A nanobody against the RpoH/Rpb5 C-terminal domain

How does a binder grip a surface that mixes oily side chains, charged ones and exposed backbone? Burying nonpolar surface helps, but every polar group taken out of water needs a new partner. This site posed that problem across a helix, strands and loops of DNA-directed RNA polymerase subunit RpoH/Rpb5 C-terminal domain-containing protein.

Target sequence: MIDVKKHFLVPECEIISEKEKEELFKKYGKSLKRYPKIFSTDPLVRAIGAKVGDIIKIYRKEPHLKKTKTIYYRVVVEAK

Starting nanobody: QVQLQESGGGLVQPGGSLRLSCAASGFISSSDVMSWVRQAPGEGREWVSSIRLDGGDKYYADSVKGRFTIARDNVKNTLYLLMDSLKSDDTAVYYCARYRSRRRGKFSWGQGTQVTVSS

In silico complex, binder last:
Amino acid sequence: MIDVKKHFLVPECEIISEKEKEELFKKYGKSLKRYPKIFSTDPLVRAIGAKVGDIIKIYRKEPHLKKTKTIYYRVVVEAK
Amino acid sequence: QVQLQESGGGLVQPGGSLRLSCAASGFISSSDVMSWVRQAPGEGREWVSSIRLDGGDKYYADSVKGRFTIARDNVKNTLYLLMDSLKSDDTAVYYCARYRSRRRGKFSWGQGTQVTVSS
């Protein structure tokens, strides 16, 4: 059976806790310019119920890595 | 594990109304987000609406805002989408989804219910 392309799926992700947010800030700093942004109006943000100030931790499967997922962070910011 | 079953789809004329239901069985946490997502023929999936279960905050895509209302019955563990002023562009399979936003995970999806808006 041919696996239909899965680009329609919301990625595996979570909204990190305040504790994990603090740990992230200790490691990489508090400057939000160091964190990739995602707008509060983005369909992903709205679909998972994230709010401005939340950090979304995204797990992406790399095509060339069998079971390893790369972690990406996005800081939710206000649109306009 | 959660199981989701949509119902309430059908054929309606433009300007008409429908209420979609999603019955959930299995564990649902107050930290979960329930959503409606639709897919028109030959199109990608489009997020429609979400509701946070820990406070009831509701979100809508711009294309449906003012026309659709998401609601939840906590006692019956049922999610609703009240659709008013339906247009031909609303024709799609509508899926109910559950997301565990406070845990590493993916959406759990239902099987979908067809909504057809045609004169």

All structures, gains, losses and ties here were computed, not measured. Numbering runs sequentially along each chain, without an antibody scheme. Each trial mutated the nanobody and was compared with the reference, the best design so far; mutations were carried forward only where stated.

Trial 1 put arginine in place of Ser101, in the CDR3 loop, and the modelled interaction was essentially unchanged. Both residues lay against target Ile15 and made a backbone-to-backbone hydrogen bond with it, a link that needs no particular side chain.

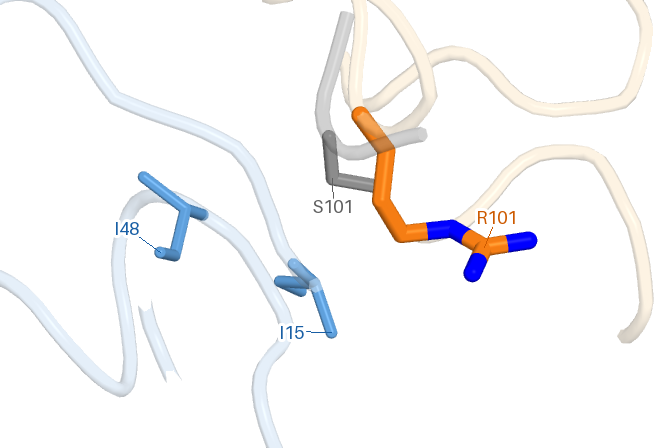
Arginine in place of Ser101 near target Ile15 and Ile48, with the old side chain gray, the new orange and the target blue. These views use one predicted model apiece and draw its polar contacts as dashes; the description keeps to bonds found in a majority of the models.

Trial 2 combined tyrosine in place of Ser50, in CDR2, with serine in place of Arg104, in CDR3. The modelled interaction got weaker. Ser50 had hydrogen-bonded to the backbone of target Arg46, while Arg104 had formed a salt bridge with target Glu12 and rested on target Tyr59. No reliable pose emerged, so crowding and lost charge pairing were only possible explanations.

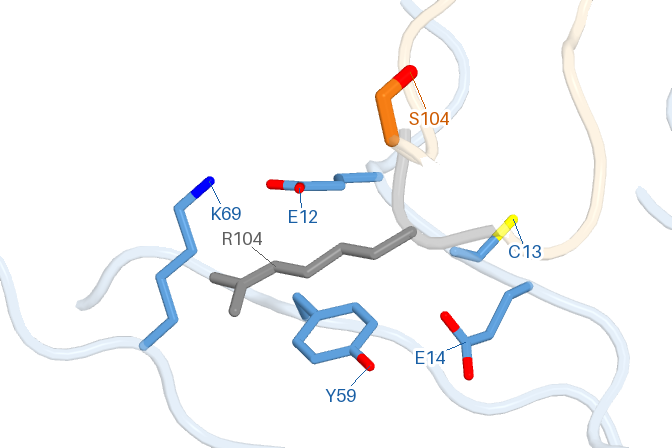
Serine in place of Arg104, overlaid on the earlier pose, near target Glu12, Glu14 and Tyr59.

Trial 3, with glutamate in place of Ser101 and methionine in place of Gly105, weakened the modelled interaction. The original CDR3 residues had bonded through their backbones to target Ile15 and Cys13, respectively. The variant could not be placed confidently, leaving the cause open.

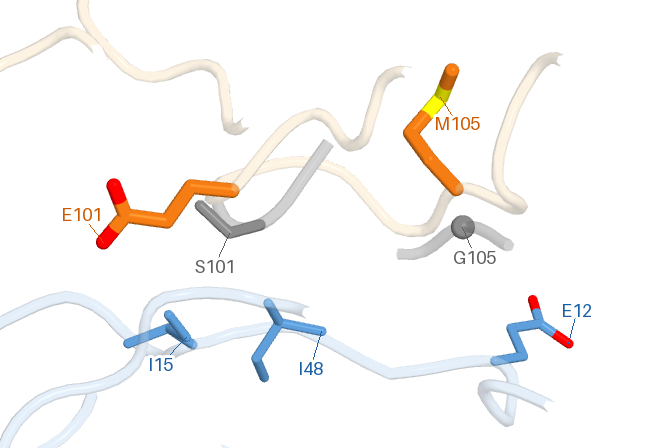
Glutamate and methionine in place of Ser101 and Gly105, near target Glu12, Ile15 and Ile48.

Trial 4 put phenylalanine in place of Tyr99, in CDR3, and the modelled interaction got stronger. The ring still packed against target Cys13 and Ile48, but the hydrogen bonds to the Cys13 and Glu14 backbone disappeared. Perhaps they had not repaid the cost of burying tyrosine's hydroxyl. This variant became the reference.

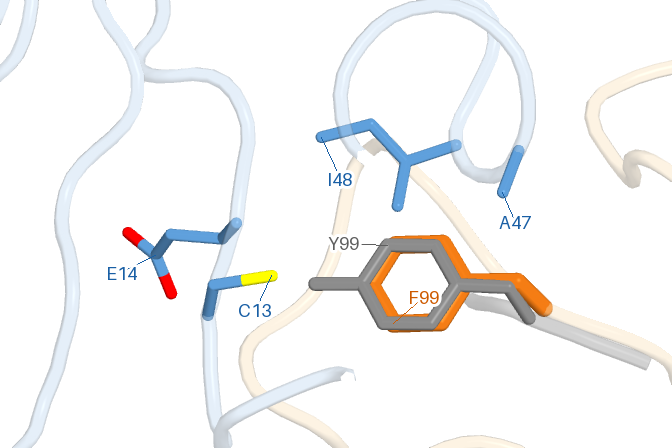
Phenylalanine in place of Tyr99, near target Cys13, Glu14 and Ile48.

In trial 5, lysine in place of Arg103 and isoleucine in place of Arg104 made the modelled interaction weaker. Arg103 had only grazed the target, so losing the salt bridge from Arg104 to target Glu12 seemed the likelier cause, though no dependable pose confirmed it.

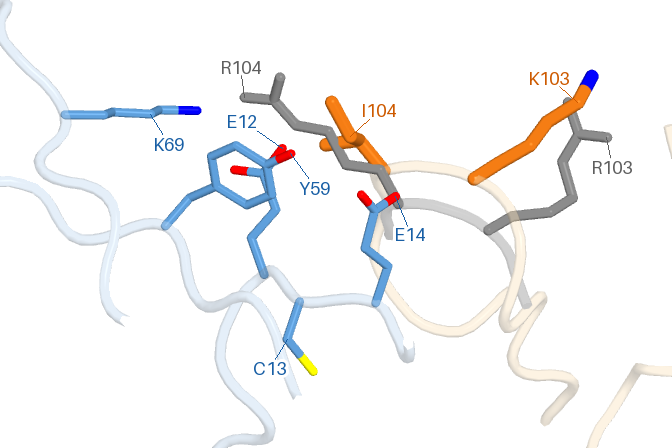
Lysine and isoleucine in place of Arg103 and Arg104, near target Glu12, Cys13 and Glu14.

Trial 6 introduced leucine in place of Arg102 and tryptophan in place of Arg104. The modelled interaction weakened, and the pose was uncertain. Arg102 had leaned on target Ile15, which leucine might also do, but tryptophan offered no charge for target Glu12.

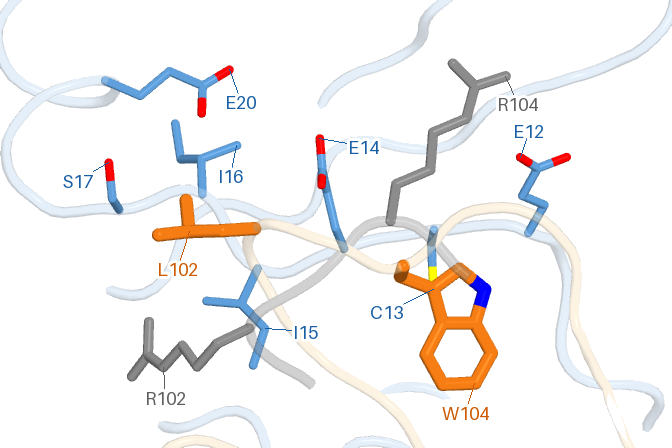
Leucine and tryptophan in place of Arg102 and Arg104, near target Glu12 and Ile15.

Trial 7 put tryptophan in place of the nanobody's Tyr59, in CDR2, and the modelled interaction held steady. Either ring lay against target Arg46, suggesting that tyrosine already supplied enough flat surface.

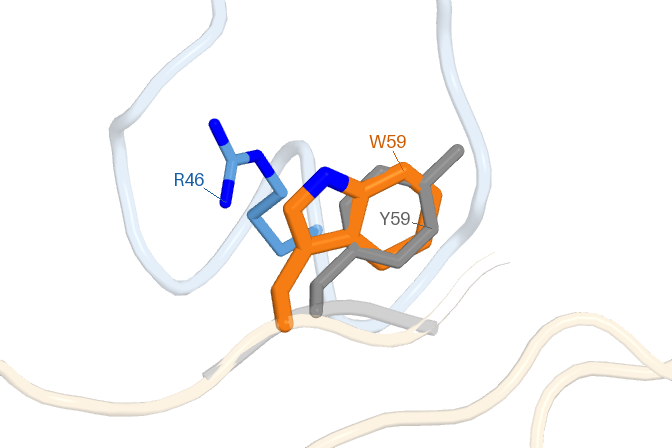
Tryptophan in place of nanobody Tyr59, beside target Arg46.

Trial 8 paired arginine in place of Ser101 with lysine in place of Gly105, giving a weaker modelled interaction. Arg101 kept the bond to target Ile15, but Lys105 lost the backbone bond to target Cys13, and neighboring Arg104 lost its own to target Glu14. Since Arg101 had been tolerated earlier, lysine probably disturbed the loop.

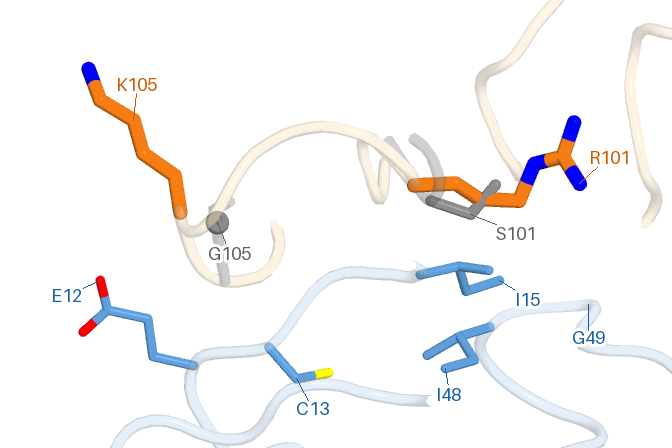
Arginine and lysine in place of Ser101 and Gly105, near target Glu12, Cys13 and Ile15.

With phenylalanine in place of both Arg102 and Arg104, trial 9 made the modelled interaction much weaker. There was no trustworthy pose to inspect, but neither ring could have replaced the salt bridge to target Glu12.

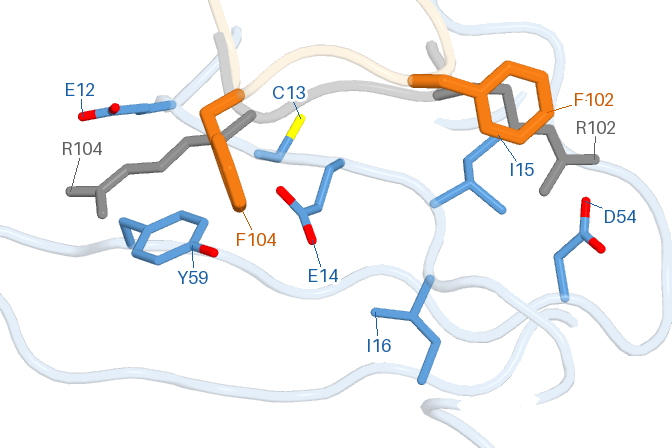
Phenylalanines in place of Arg102 and Arg104, overlaid on the earlier pose, near target Glu12, Ile15 and Tyr59.

Trial 10 put threonine in place of Val33, in CDR1, and arginine in place of Ser101. The modelled interaction strengthened. Threonine, shaped like valine but bearing a hydroxyl, kept the packing on target Ile48 and added a hydrogen bond to its backbone. Arg101 reached beyond target Ile15 to Ile48 and Gly49. Arginine's earlier neutrality hinted that threonine mattered, but threonine was never tested alone. Both entered the reference.

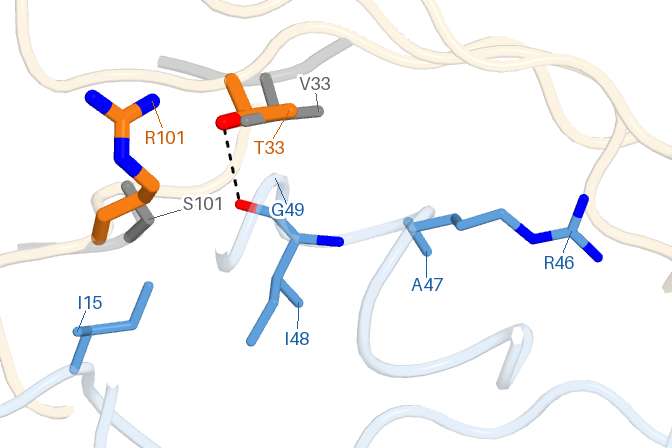
Threonine and arginine in place of Val33 and Ser101, near target Ile15, Ile48 and Gly49.

In trial 11, aspartate in place of Ser31, in CDR1, made the modelled interaction stronger. Neither residue touched the target consistently. Elsewhere, framework Arg45 gained a backbone bond to target His7, but the contacts did not explain how aspartate helped. Asp31 joined the reference.

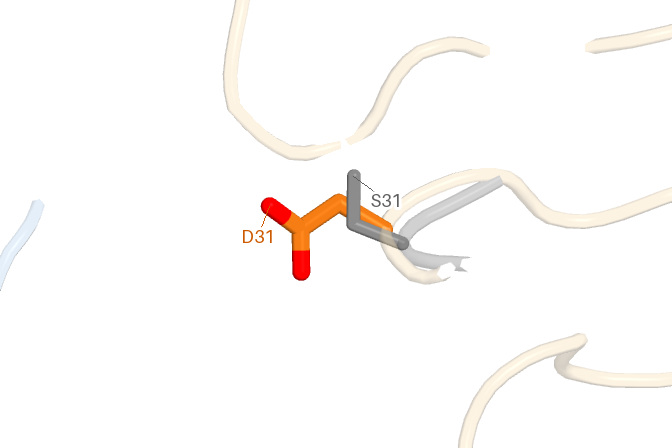
Aspartate in place of Ser31, with no target residue close enough to draw.

Trial 12 put glycine in place of both Asp31 and Arg102, and the modelled interaction got weaker. In the reference, Arg102 hydrogen-bonded to the backbone of target Ile15 and Ile16; Gly102 merely brushed target Glu14. Those lost bonds, looser loops or the removal of aspartate could each have contributed.

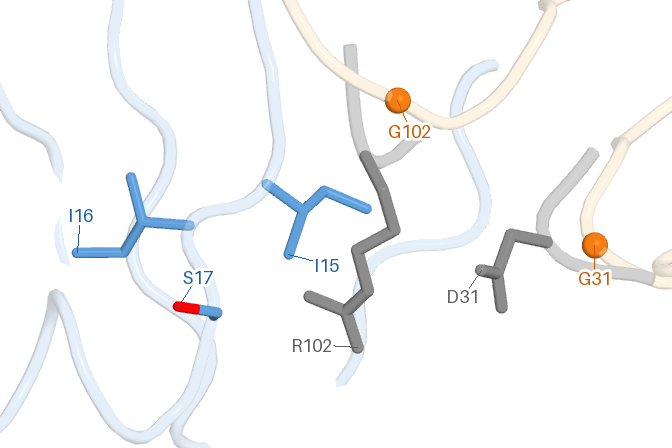
Glycines in place of Asp31 and Arg102, with target Ile15, Ile16 and Ser17.

Trial 13 put tyrosine back in place of Phe99. The modelled interaction became much weaker. The backbone of target Cys13 and Glu14 regained its hydrogen bonds, while nanobody Arg45 lost its bond to target His7 and nanobody Ser50 switched from target Ala47 to Arg46. As in trial 4, the hydroxyl appeared to cost more than its bonds returned.

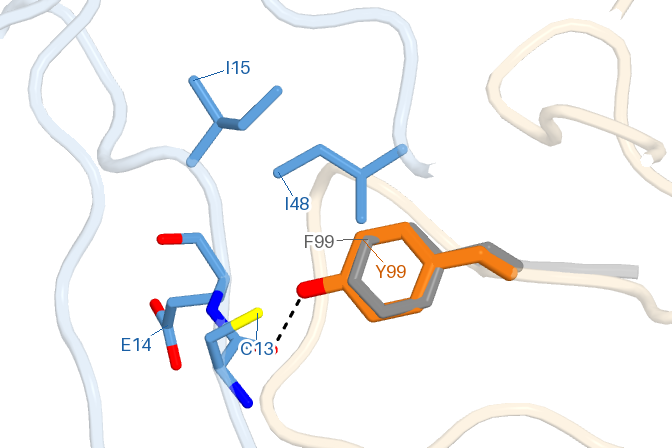
Tyrosine in place of Phe99, near target Cys13, Glu14 and Ile48.

Tyrosine in place of Phe107, in CDR3, left the modelled interaction about the same in trial 14. Phenylalanine had covered target Val10, Ala47 and Ile48; tyrosine touched Phe8 and Val10 and hydrogen-bonded to the Ala47 backbone. Here the trade seemed even.

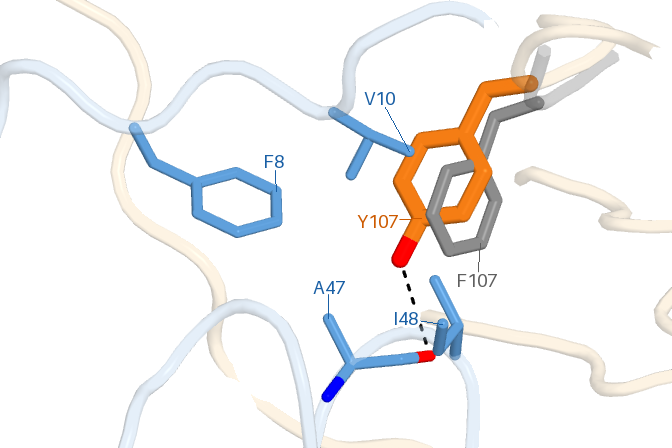
Tyrosine in place of Phe107, near target Phe8, Val10, Ala47 and Ile48.

Trial 15 put leucine in place of Ser35, in CDR1, and the modelled interaction weakened sharply. Leucine reached target Phe8 but gave up serine's hydrogen bond to the backbone of target Ala47. Nanobody Gly105 also lost its bond to target Cys13, suggesting that the added bulk displaced CDR3.

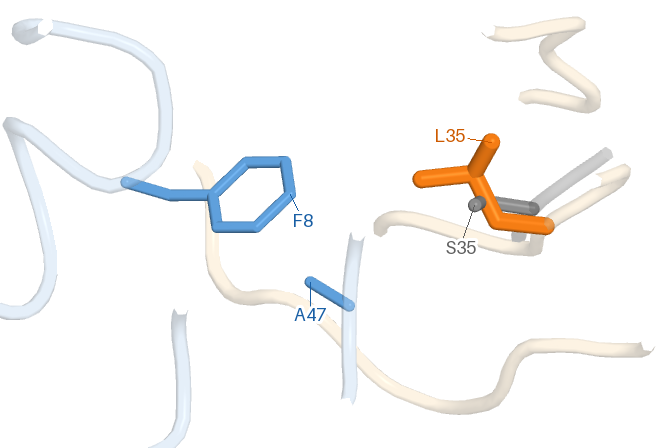
Leucine in place of Ser35, near target Phe8 and Ala47.

In trial 16, glutamate in place of Gly105 made the modelled interaction far weaker. The backbone bond to target Cys13 survived, so the contacts offered no explanation. Repulsion from target Glu12 was possible, as was strain in a loop shaped around glycine.

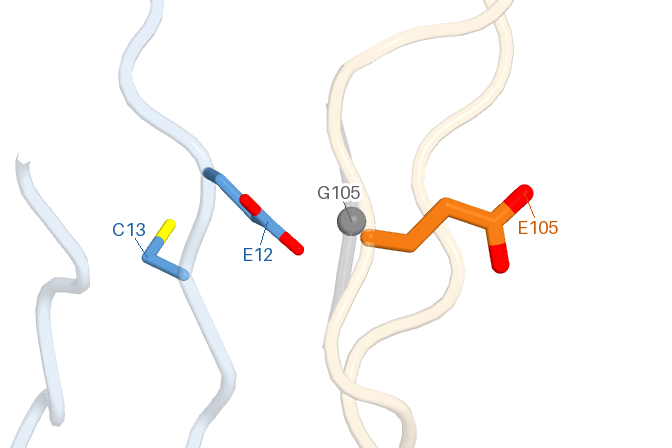
Glutamate in place of Gly105, near target Glu12 and Cys13.

Trial 17 introduced leucine in place of Arg52, in CDR2. The modelled interaction got much weaker. Leucine still touched target Gly49 but lost the hydrogen bond to its backbone and the packing against target Lys51. Arginine's reach and bonding apparently outweighed the drawback of sitting near that lysine's positive charge.

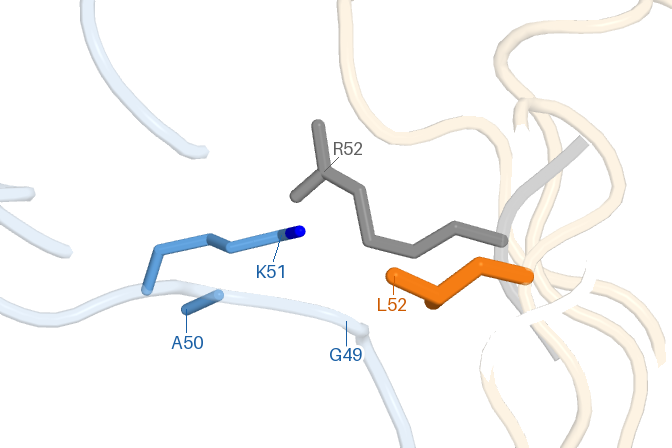
Leucine in place of Arg52, near target Gly49, Ala50 and Lys51.

Trial 18 put phenylalanine in place of Arg102, with little effect on the modelled interaction. Hydrogen bonds to target Ile15 and Ile16 gave way to packing on Ile15, which may have compensated. This pointed to the Arg104 mutation as the main problem in trial 9, although the reference had since changed.

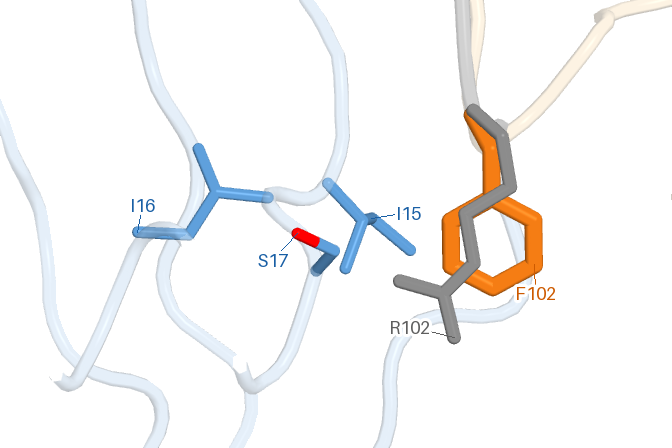
Phenylalanine in place of Arg102, near target Ile15, Ile16 and Ser17.

With isoleucine in place of Gly105, trial 19 greatly weakened the modelled interaction. The backbone bond to target Cys13 vanished, leaving only glancing contact. Acidic, basic and nonpolar replacements had all accompanied losses, suggesting that this position needed glycine's small size or backbone freedom.

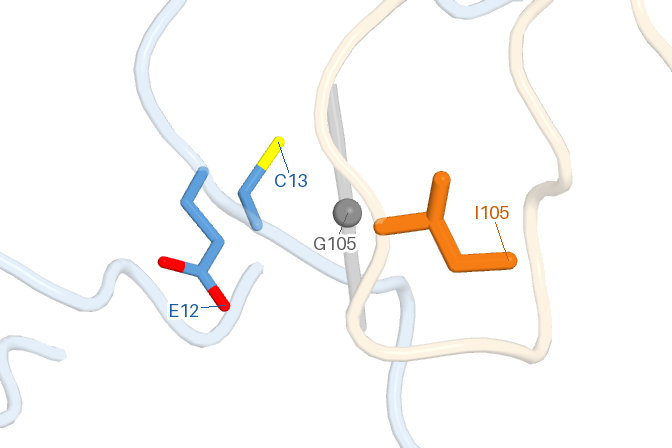
Isoleucine in place of Gly105, near target Glu12 and Cys13.

The best design came from trial 11 and carried Asp31, Thr33, Phe99 and Arg101. Its modelled interaction was much stronger than the starting nanobody's, and its interface was predicted with moderate confidence.

Final nanobody: QVQLQESGGGLVQPGGSLRLSCAASGFISSDDTMSWVRQAPGEGREWVSSIRLDGGDKYYADSVKGRFTIARDNVKNTLYLLMDSLKSDDTAVYYCARFRRRRRGKFSWGQGTQVTVSS

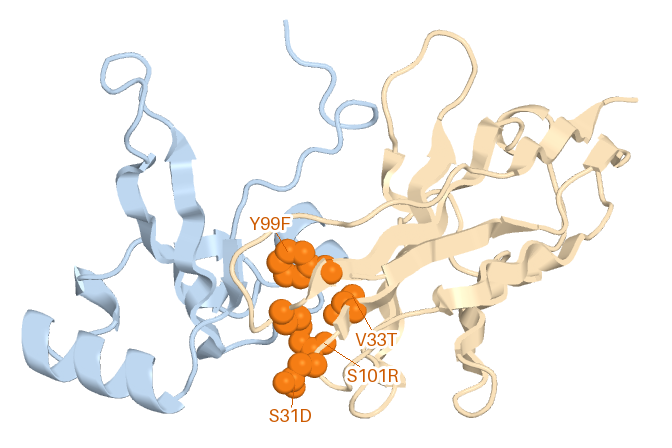
The final complex, with the target pale blue, the nanobody pale orange and the changed side chains as orange spheres.

Overall, the predictions favored a binder that paired with the target's exposed backbone while covering the nonpolar surface beside it. Along target Ala47 to Gly49, that meant small hydroxyl-bearing residues, Thr33 and Ser35, and the long hydrogen-bond donor Arg52. Against target Cys13 and Ile48, it meant phenylalanine at binder position 99. Along the target's Glu12 to Ile15 stretch, it meant glycine at 105 and probably arginine at 104, which was never mutated alone. Binder Asp31 was favored for unclear reasons, while binder positions 59, 101, 102 and 107 tolerated some change. The predictions argued against a hydroxyl on the ring at 99, leucine at 35 or 52, removal of the positive charge at 104 and every side chain tried at 105.